# Refining a helical minibinder against RimM

The target was ribosome maturation factor RimM from Bacteroidota, possibly a single domain of it: MQDKLYLGQLNNYNLSGEFVLNFEKNIFHELKEKGLIYIEIDNRLVPFFLLSVKRKSRTAAIVKFDDIITPKRLEKLADCKVYIIDSEEEIIQHDNNDDFDINSLIGFSLFDIEKGEIGKVKEINIYSYNVILIVFKGRREILVPYADEIIQEIDFDKKTILANLPEGLLDLYL

The starting design was a 65-residue minibinder: MPFTDEELLRIVARYVSGEMSKEDFKDVLGEMSREDRRQVILYLWGYLLGNEEIIELMEEVFRRQ

The binder's third helix lay across a largely hydrophobic surface of the target. Its Trp45 sat among the target's Pro145, Ile150, Leu165, Pro166 and Leu169 and hydrogen-bonded to the backbone of Leu143, while its Arg34 and Arg38 paired with the target's Glu141. From helix 2, Lys22, Phe25 and Lys26 met the target's Asp171 and Leu172. Below, residues numbered above 100 belong to the target, and the rest to the binder unless stated otherwise.

All structures and binding outcomes here were computed, not measured. Each step applied substitutions to the best design so far, called the reference.

## Step 1: Q39W and I41M

With Q39W and I41M in helix 3, the design ranked higher. Gln39 had made no lasting contact, whereas the broad tryptophan ring rested on the target's Tyr127. Ile41 had touched Leu143 and Leu169, and the longer methionine reached Leu172 and Tyr173 instead. The binder shifted, adding hydrogen bonds from Lys22 to the Gly168 backbone and from the Leu42 backbone to Tyr129. Extra hydrophobic burial may have helped, though neither substitution could take sole credit. Both entered the reference.

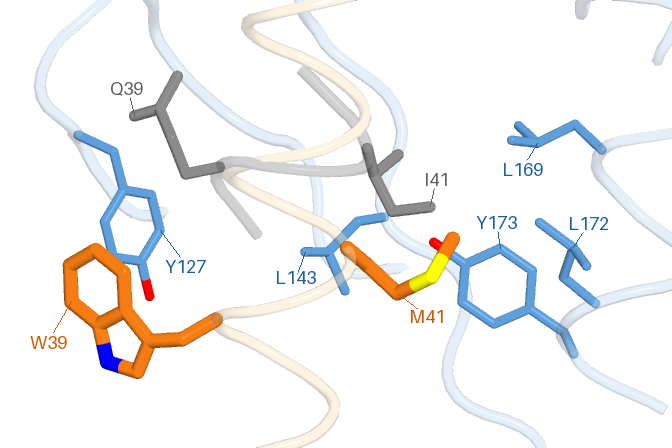
Q39W and I41M near the target's Tyr127, Leu143, Leu172 and Tyr173, with old side chains gray, new ones orange and target residues blue. Throughout, dashed lines are the polar contacts of just the one model drawn; only those that persist from model to model count as bonds in the text.

## Step 2: K26E

Predicted binding was weaker with K26E in helix 2. Glutamate leaned on the target's Leu172 as lysine had, but farther away Trp45 and Leu49 lost contact with Tyr129. A negative charge near the target's Asp171 was a plausible liability. Lys26 stayed.

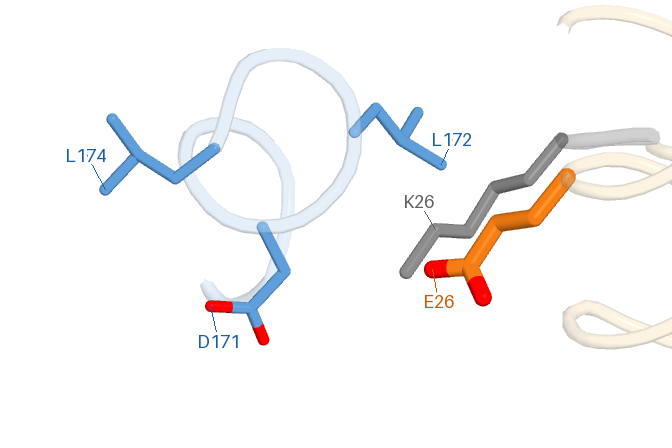
K26E beside the target's Asp171, Leu172 and Leu174.

## Step 3: L44Q

L44Q in helix 3 was computed to be favorable. Leucine had only grazed the target's Leu169 and Leu172, while glutamine lay against Tyr173 and hydrogen-bonded to it. An amide probably suited this partly polar ring better than a loosely seated hydrocarbon did. The binder moved again, bringing Tyr15 onto Leu172 and Leu29 onto Tyr173 but giving up the hydrogen bonds gained in step 1. Gln44 was carried forward.

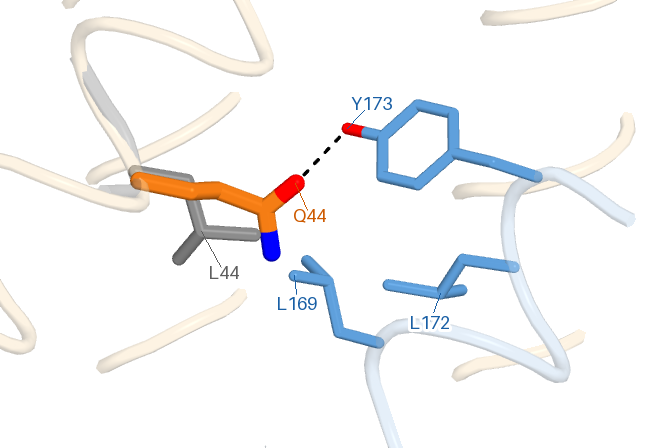
L44Q with the target's Leu169, Leu172 and Tyr173.

## Step 4: Y43D

Y43D in helix 3 was predicted to be severely damaging. Tyr43 had no stable contact with the target, and the variant could not be placed reliably, so contacts offered no explanation. Aspartate is a poor helix former and may have unsettled the binder itself. The reference was unchanged.

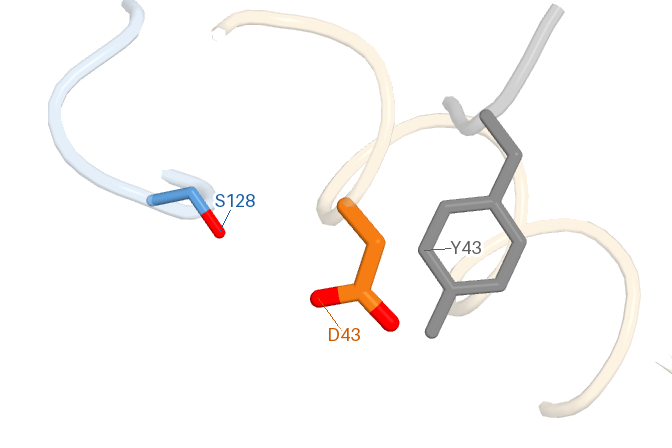
Y43D near the target's Ser128, overlaid on the reference pose.

## Step 5: F25W

The design ranked far lower with F25W in helix 2. Both rings touched the target's Leu172, so no lost contact accounted for the drop. The bulkier indole may have fitted poorly in a space suited to phenylalanine. Phe25 was retained.

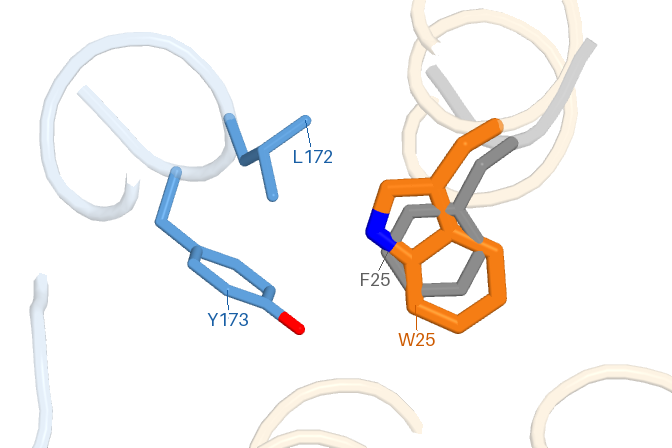
F25W by the target's Leu172 and Tyr173, with the old binder overlaid on the new pose.

## Step 6: R34E and M41H

Together, R34E and M41H in helix 3 were predicted to diminish binding. Arg34 had lain against the target's Glu141, and glutamate put a like charge beside it. His41 kept methionine's contacts with Ile142, Leu143 and Tyr173 and added a hydrogen bond to the Leu143 backbone, but no longer touched Glu141. Repulsion was a likely cause, although the two effects could not be separated. Neither substitution was kept.

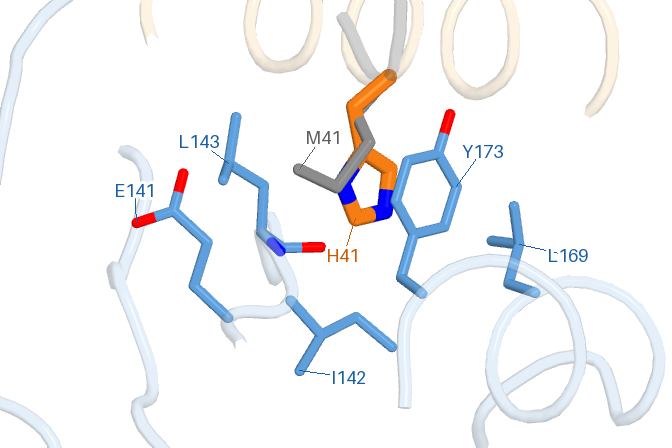
M41H among the target's Glu141, Ile142, Leu143 and Tyr173.

## Step 7: Y15F, S17T and Y43D

Combining Y15F and S17T in helix 1 with Y43D in helix 3 was computed to be highly unfavorable. Of the original residues, only Tyr15 had steadily touched the target, at Leu172. No dependable pose emerged. Since Y43D alone had done similar harm, the result said little about the helix 1 changes, and all three were dropped.

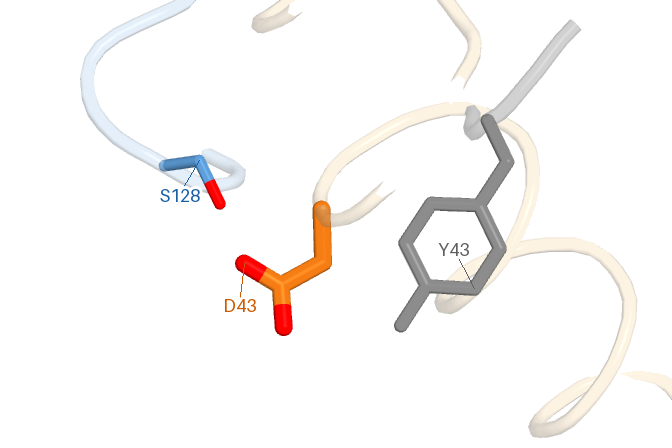
Y43D and the target's Ser128, overlaid on the reference pose.

## Step 8: Y15F, L42A and Y43D

Predicted binding was much weaker when L42A joined Y15F and Y43D. Leu42, in helix 3, had nestled against the target's Tyr127, Ile132 and Leu143, and alanine offered less to bury there. The variant's placement was uncertain, however, and Y43D again obscured the other effects. The reference stood.

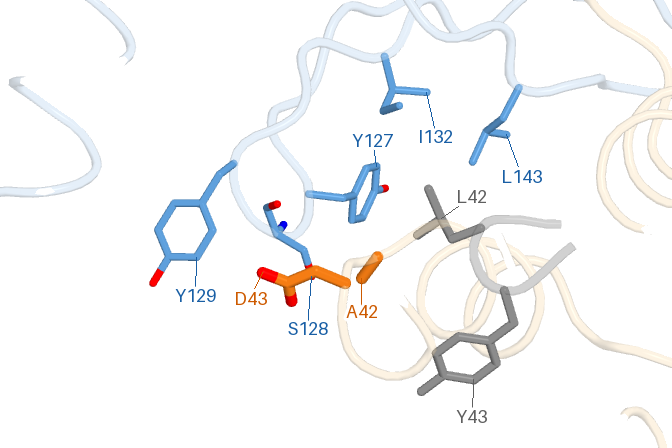
L42A and Y43D near the target's Tyr127, Ser128, Ile132 and Leu143, overlaid on the reference pose.

## Step 9: M41I

M41I, which restored the starting residue in helix 3, ranked far lower. Isoleucine still touched the target's Ile142, Leu143 and Tyr173 but missed Glu141. New contacts of Leu49 with Ile150 and Leu57 with Tyr127 did not compensate. Flexible, unbranched methionine probably followed this surface better than a side chain branched near the backbone. This step isolated the value of Met41, which stayed.

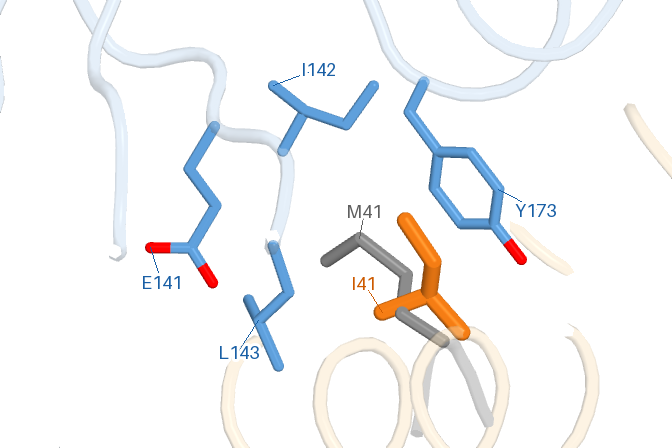
M41I against the target's Glu141, Ile142, Leu143 and Tyr173.

## Step 10: Y15F, K22E and L48Q

Y15F, K22E and L48Q, in helices 1, 2 and 3 respectively, were predicted to diminish binding sharply. Phe15 preserved the contact with the target's Leu172. Glu22 also touched Leu172 but forfeited lysine's salt bridge to Asp171, and polar Gln48 lost leucine's contact with Pro166. Either loss could have mattered, and the set was discarded.

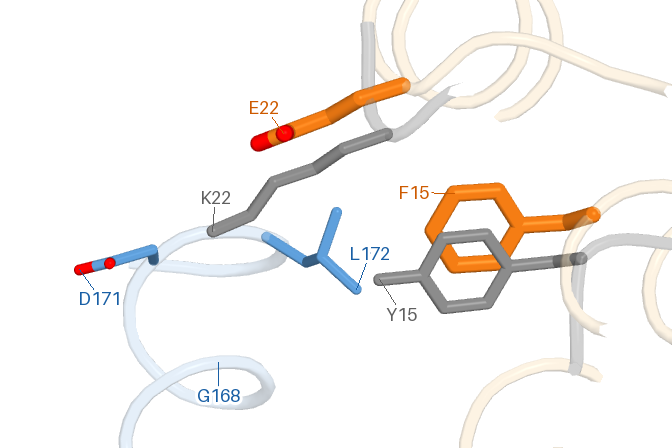
K22E and Y15F near the target's Gly168, Asp171 and Leu172.

## Step 11: K26L, R38N and W45T

K26L in helix 2, with R38N and W45T in helix 3, was predicted to be very damaging. Lys26 had hydrogen-bonded to the target's Asp171 backbone, Arg38 had formed salt bridges with Glu123 and Glu141, and Trp45 had filled the hydrophobic patch around Pro145. The replacements removed both positive charges and the large ring, and no credible pose remained to apportion the harm. None was adopted.

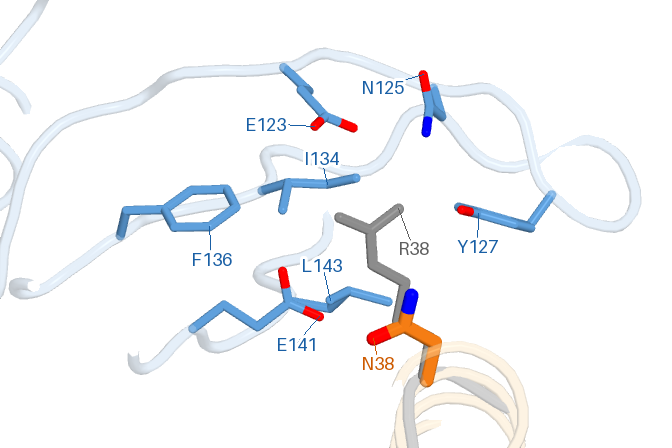
R38N near the target's Glu123, Ile134, Glu141 and Leu143, overlaid on the reference pose.

## Step 12: L8K and Y43D

Pairing L8K in helix 1 with Y43D ranked far below the reference. Neither original residue had a persistent target contact, and the variant's pose was unreliable. Lysine might have disturbed the binder's own packing, but Y43D alone could explain the result. Both were rejected.

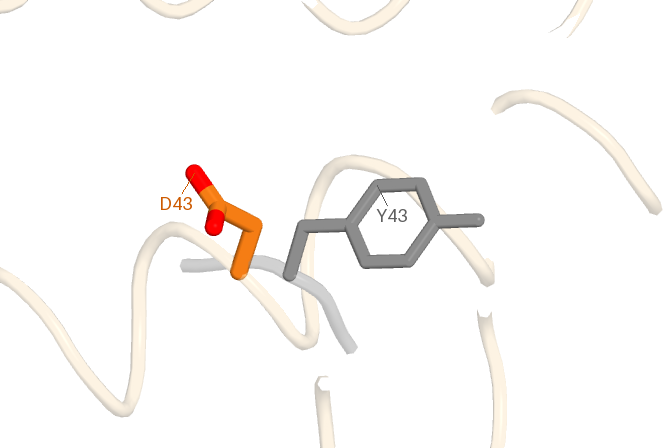
The Y43D substitution, with no target residue close enough to be drawn.

## Step 13: L42A, Y43D and G46A

L42A, Y43D and G46A, all in helix 3, were predicted to boost binding. Ala42 kept leucine's contacts with the target's Tyr127 and Ile132 but let go of Leu143. Asp43, unlike tyrosine, engaged the target, forming a salt bridge with its Arg55 and a hydrogen bond to Ser128. Ala46 touched Tyr129, where glycine had made no steady contact. The pose shifted, bringing Asp5 to the target's Ser57 and Arg58, while Leu29 left Tyr173 and Met41 left Glu141 and Ile142.

Every earlier variant containing Asp43 had ranked far lower, so context evidently mattered. A smaller residue at 42 may have let the helix settle differently, and alanine at 46 may have steadied it. Step 8 had also contained Ala42 and Asp43, but with Phe15 and Gly46, so the comparison did not isolate Ala46. All three substitutions entered the reference.

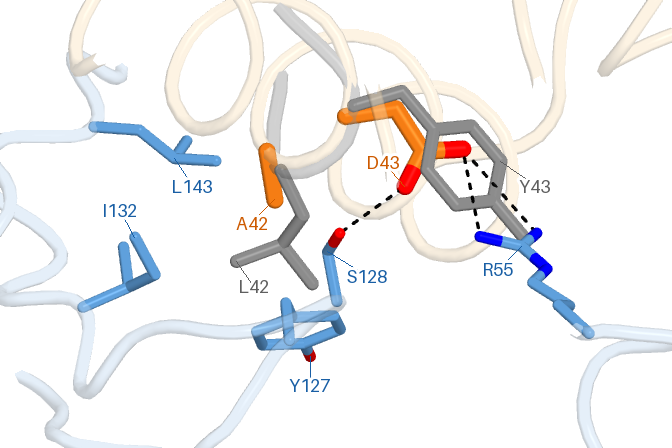
L42A and Y43D with the target's Arg55, Tyr127, Ser128 and Ile132, the old binder overlaid on the new pose.

## Step 14: D5R, W39Q and M41I

D5R in helix 1, with the helix 3 reversions W39Q and M41I, was computed to be strongly unfavorable. Asp5 had paired with the target's Arg58, which arginine would be expected to repel. Trp39 had spread across the target's Asn26, Phe28, Arg55, Arg58, Tyr127 and Ser128, a surface glutamine could hardly cover. Met41 had touched Leu172 and Tyr173. With no trustworthy pose, these explanations remained tentative, and the reference held.

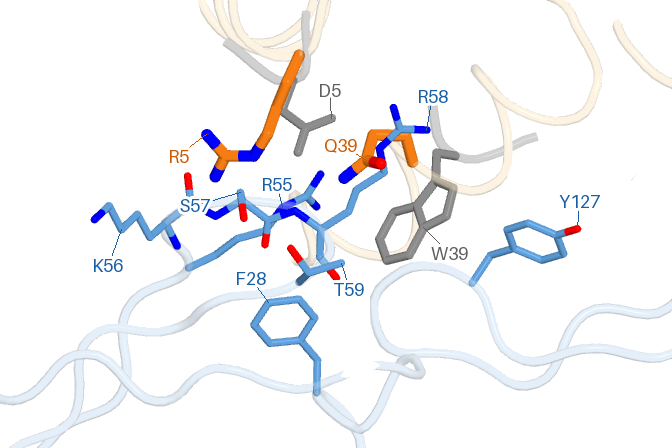
W39Q and D5R near the target's Phe28, Arg55, Arg58 and Tyr127, overlaid on the reference pose.

## Step 15: A42K

A42K in helix 3 made predicted binding much weaker. Alanine had sat against the target's Tyr127 and Ile132, where a long, charged side chain would probably be crowded and poorly solvated. The model could not settle on a pose to confirm this. Ala42 remained.

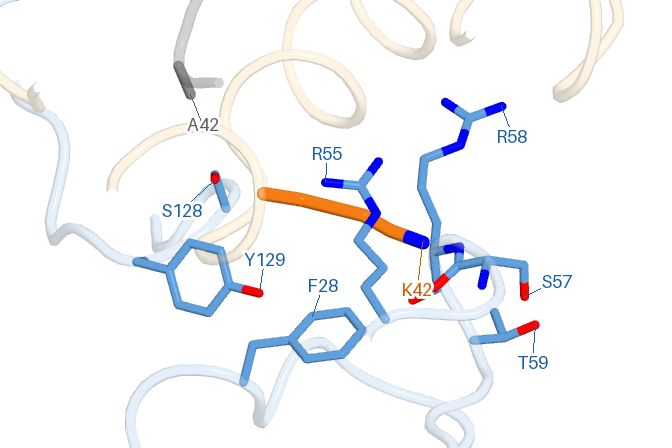
A42K with the target's Phe28, Arg55, Ser128 and Tyr129, overlaid on the reference pose.

## Step 16: V40A

With V40A in helix 3, the design ranked much lower. Val40 had made no regular contact with the target, and the variant's position was in doubt. Trimming the side chain may have loosened the binder's own core, so valine was kept.

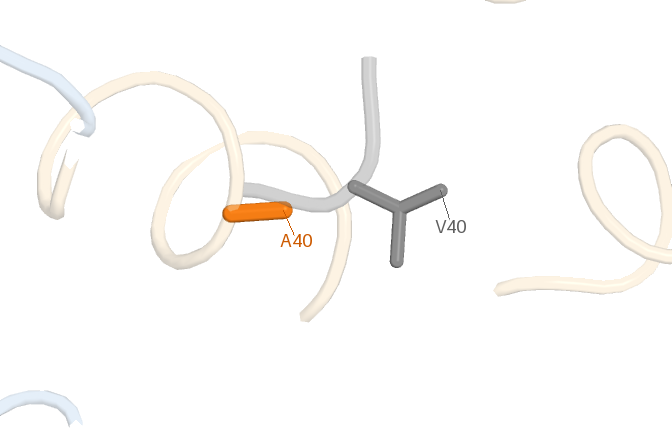
V40A overlaid on the reference pose, with no target residue close enough to be drawn.

## Step 17: M1S

M1S, at the binder's N-terminus, was predicted to be highly damaging. Met1 had no sustained target contact, yet the variant yielded no reliable pose. The contacts did not explain this, and it may have reflected a fragile prediction. Met1 stayed.

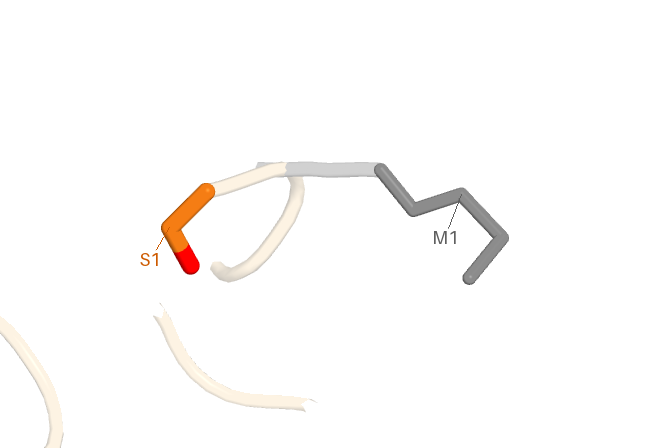
M1S overlaid on the reference pose, with no target residue close enough to be drawn.

## The resulting design

The best design came from step 13 and carried Q39W, I41M, L42A, Y43D, L44Q and G46A. It ranked far higher than the start, and its interface was predicted with confidence.

Its sequence was: MPFTDEELLRIVARYVSGEMSKEDFKDVLGEMSREDRRWVMADQWAYLLGNEEIIELMEEVFRRQ

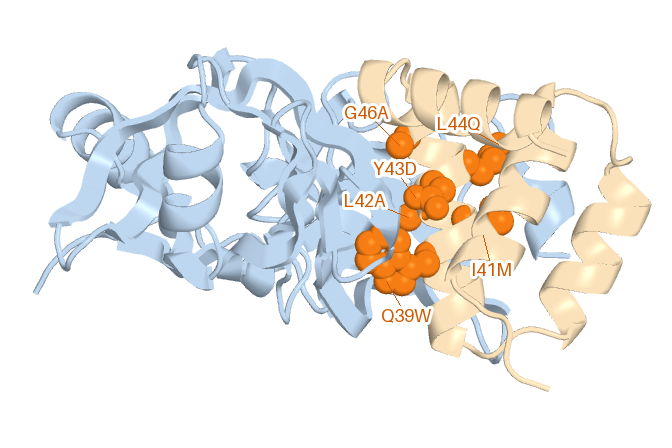
The final complex, with the target pale blue, the binder pale orange and side chains that differ from the start shown as orange spheres.

## What the predictions favored against RimM

Helix 3 carried most of the modelled interface. The predictions favored large aromatics at both 45, in the target's hydrophobic patch around Pro145, and 39, between its Phe28 and Tyr127, although neither was varied alone. Position 41 preferred flexible methionine to isoleucine. Glutamine was advantageous at 44, though its bond to Tyr173 did not persist in the final model. Small residues at 42 and 46 and aspartate at 43 were favored as a set.

Charges in the best design complemented the target. The binder's Lys22 and Lys26 met Asp171, and its Arg37 and Arg38 paired with Glu141, with Arg38 also reaching Glu123. On the other side, its Asp5 and Asp36 paired with the target's Arg58, and Asp43 with the target's Arg55. Tyr15 and Phe25 covered the target's Leu172.

The predictions argued against acidic residues near Asp171 or Glu141, tryptophan at 25, lysine at 42 and Asp43 without its accompanying substitutions. They also cautioned against treating residues outside the interface, such as Val40, as free to change.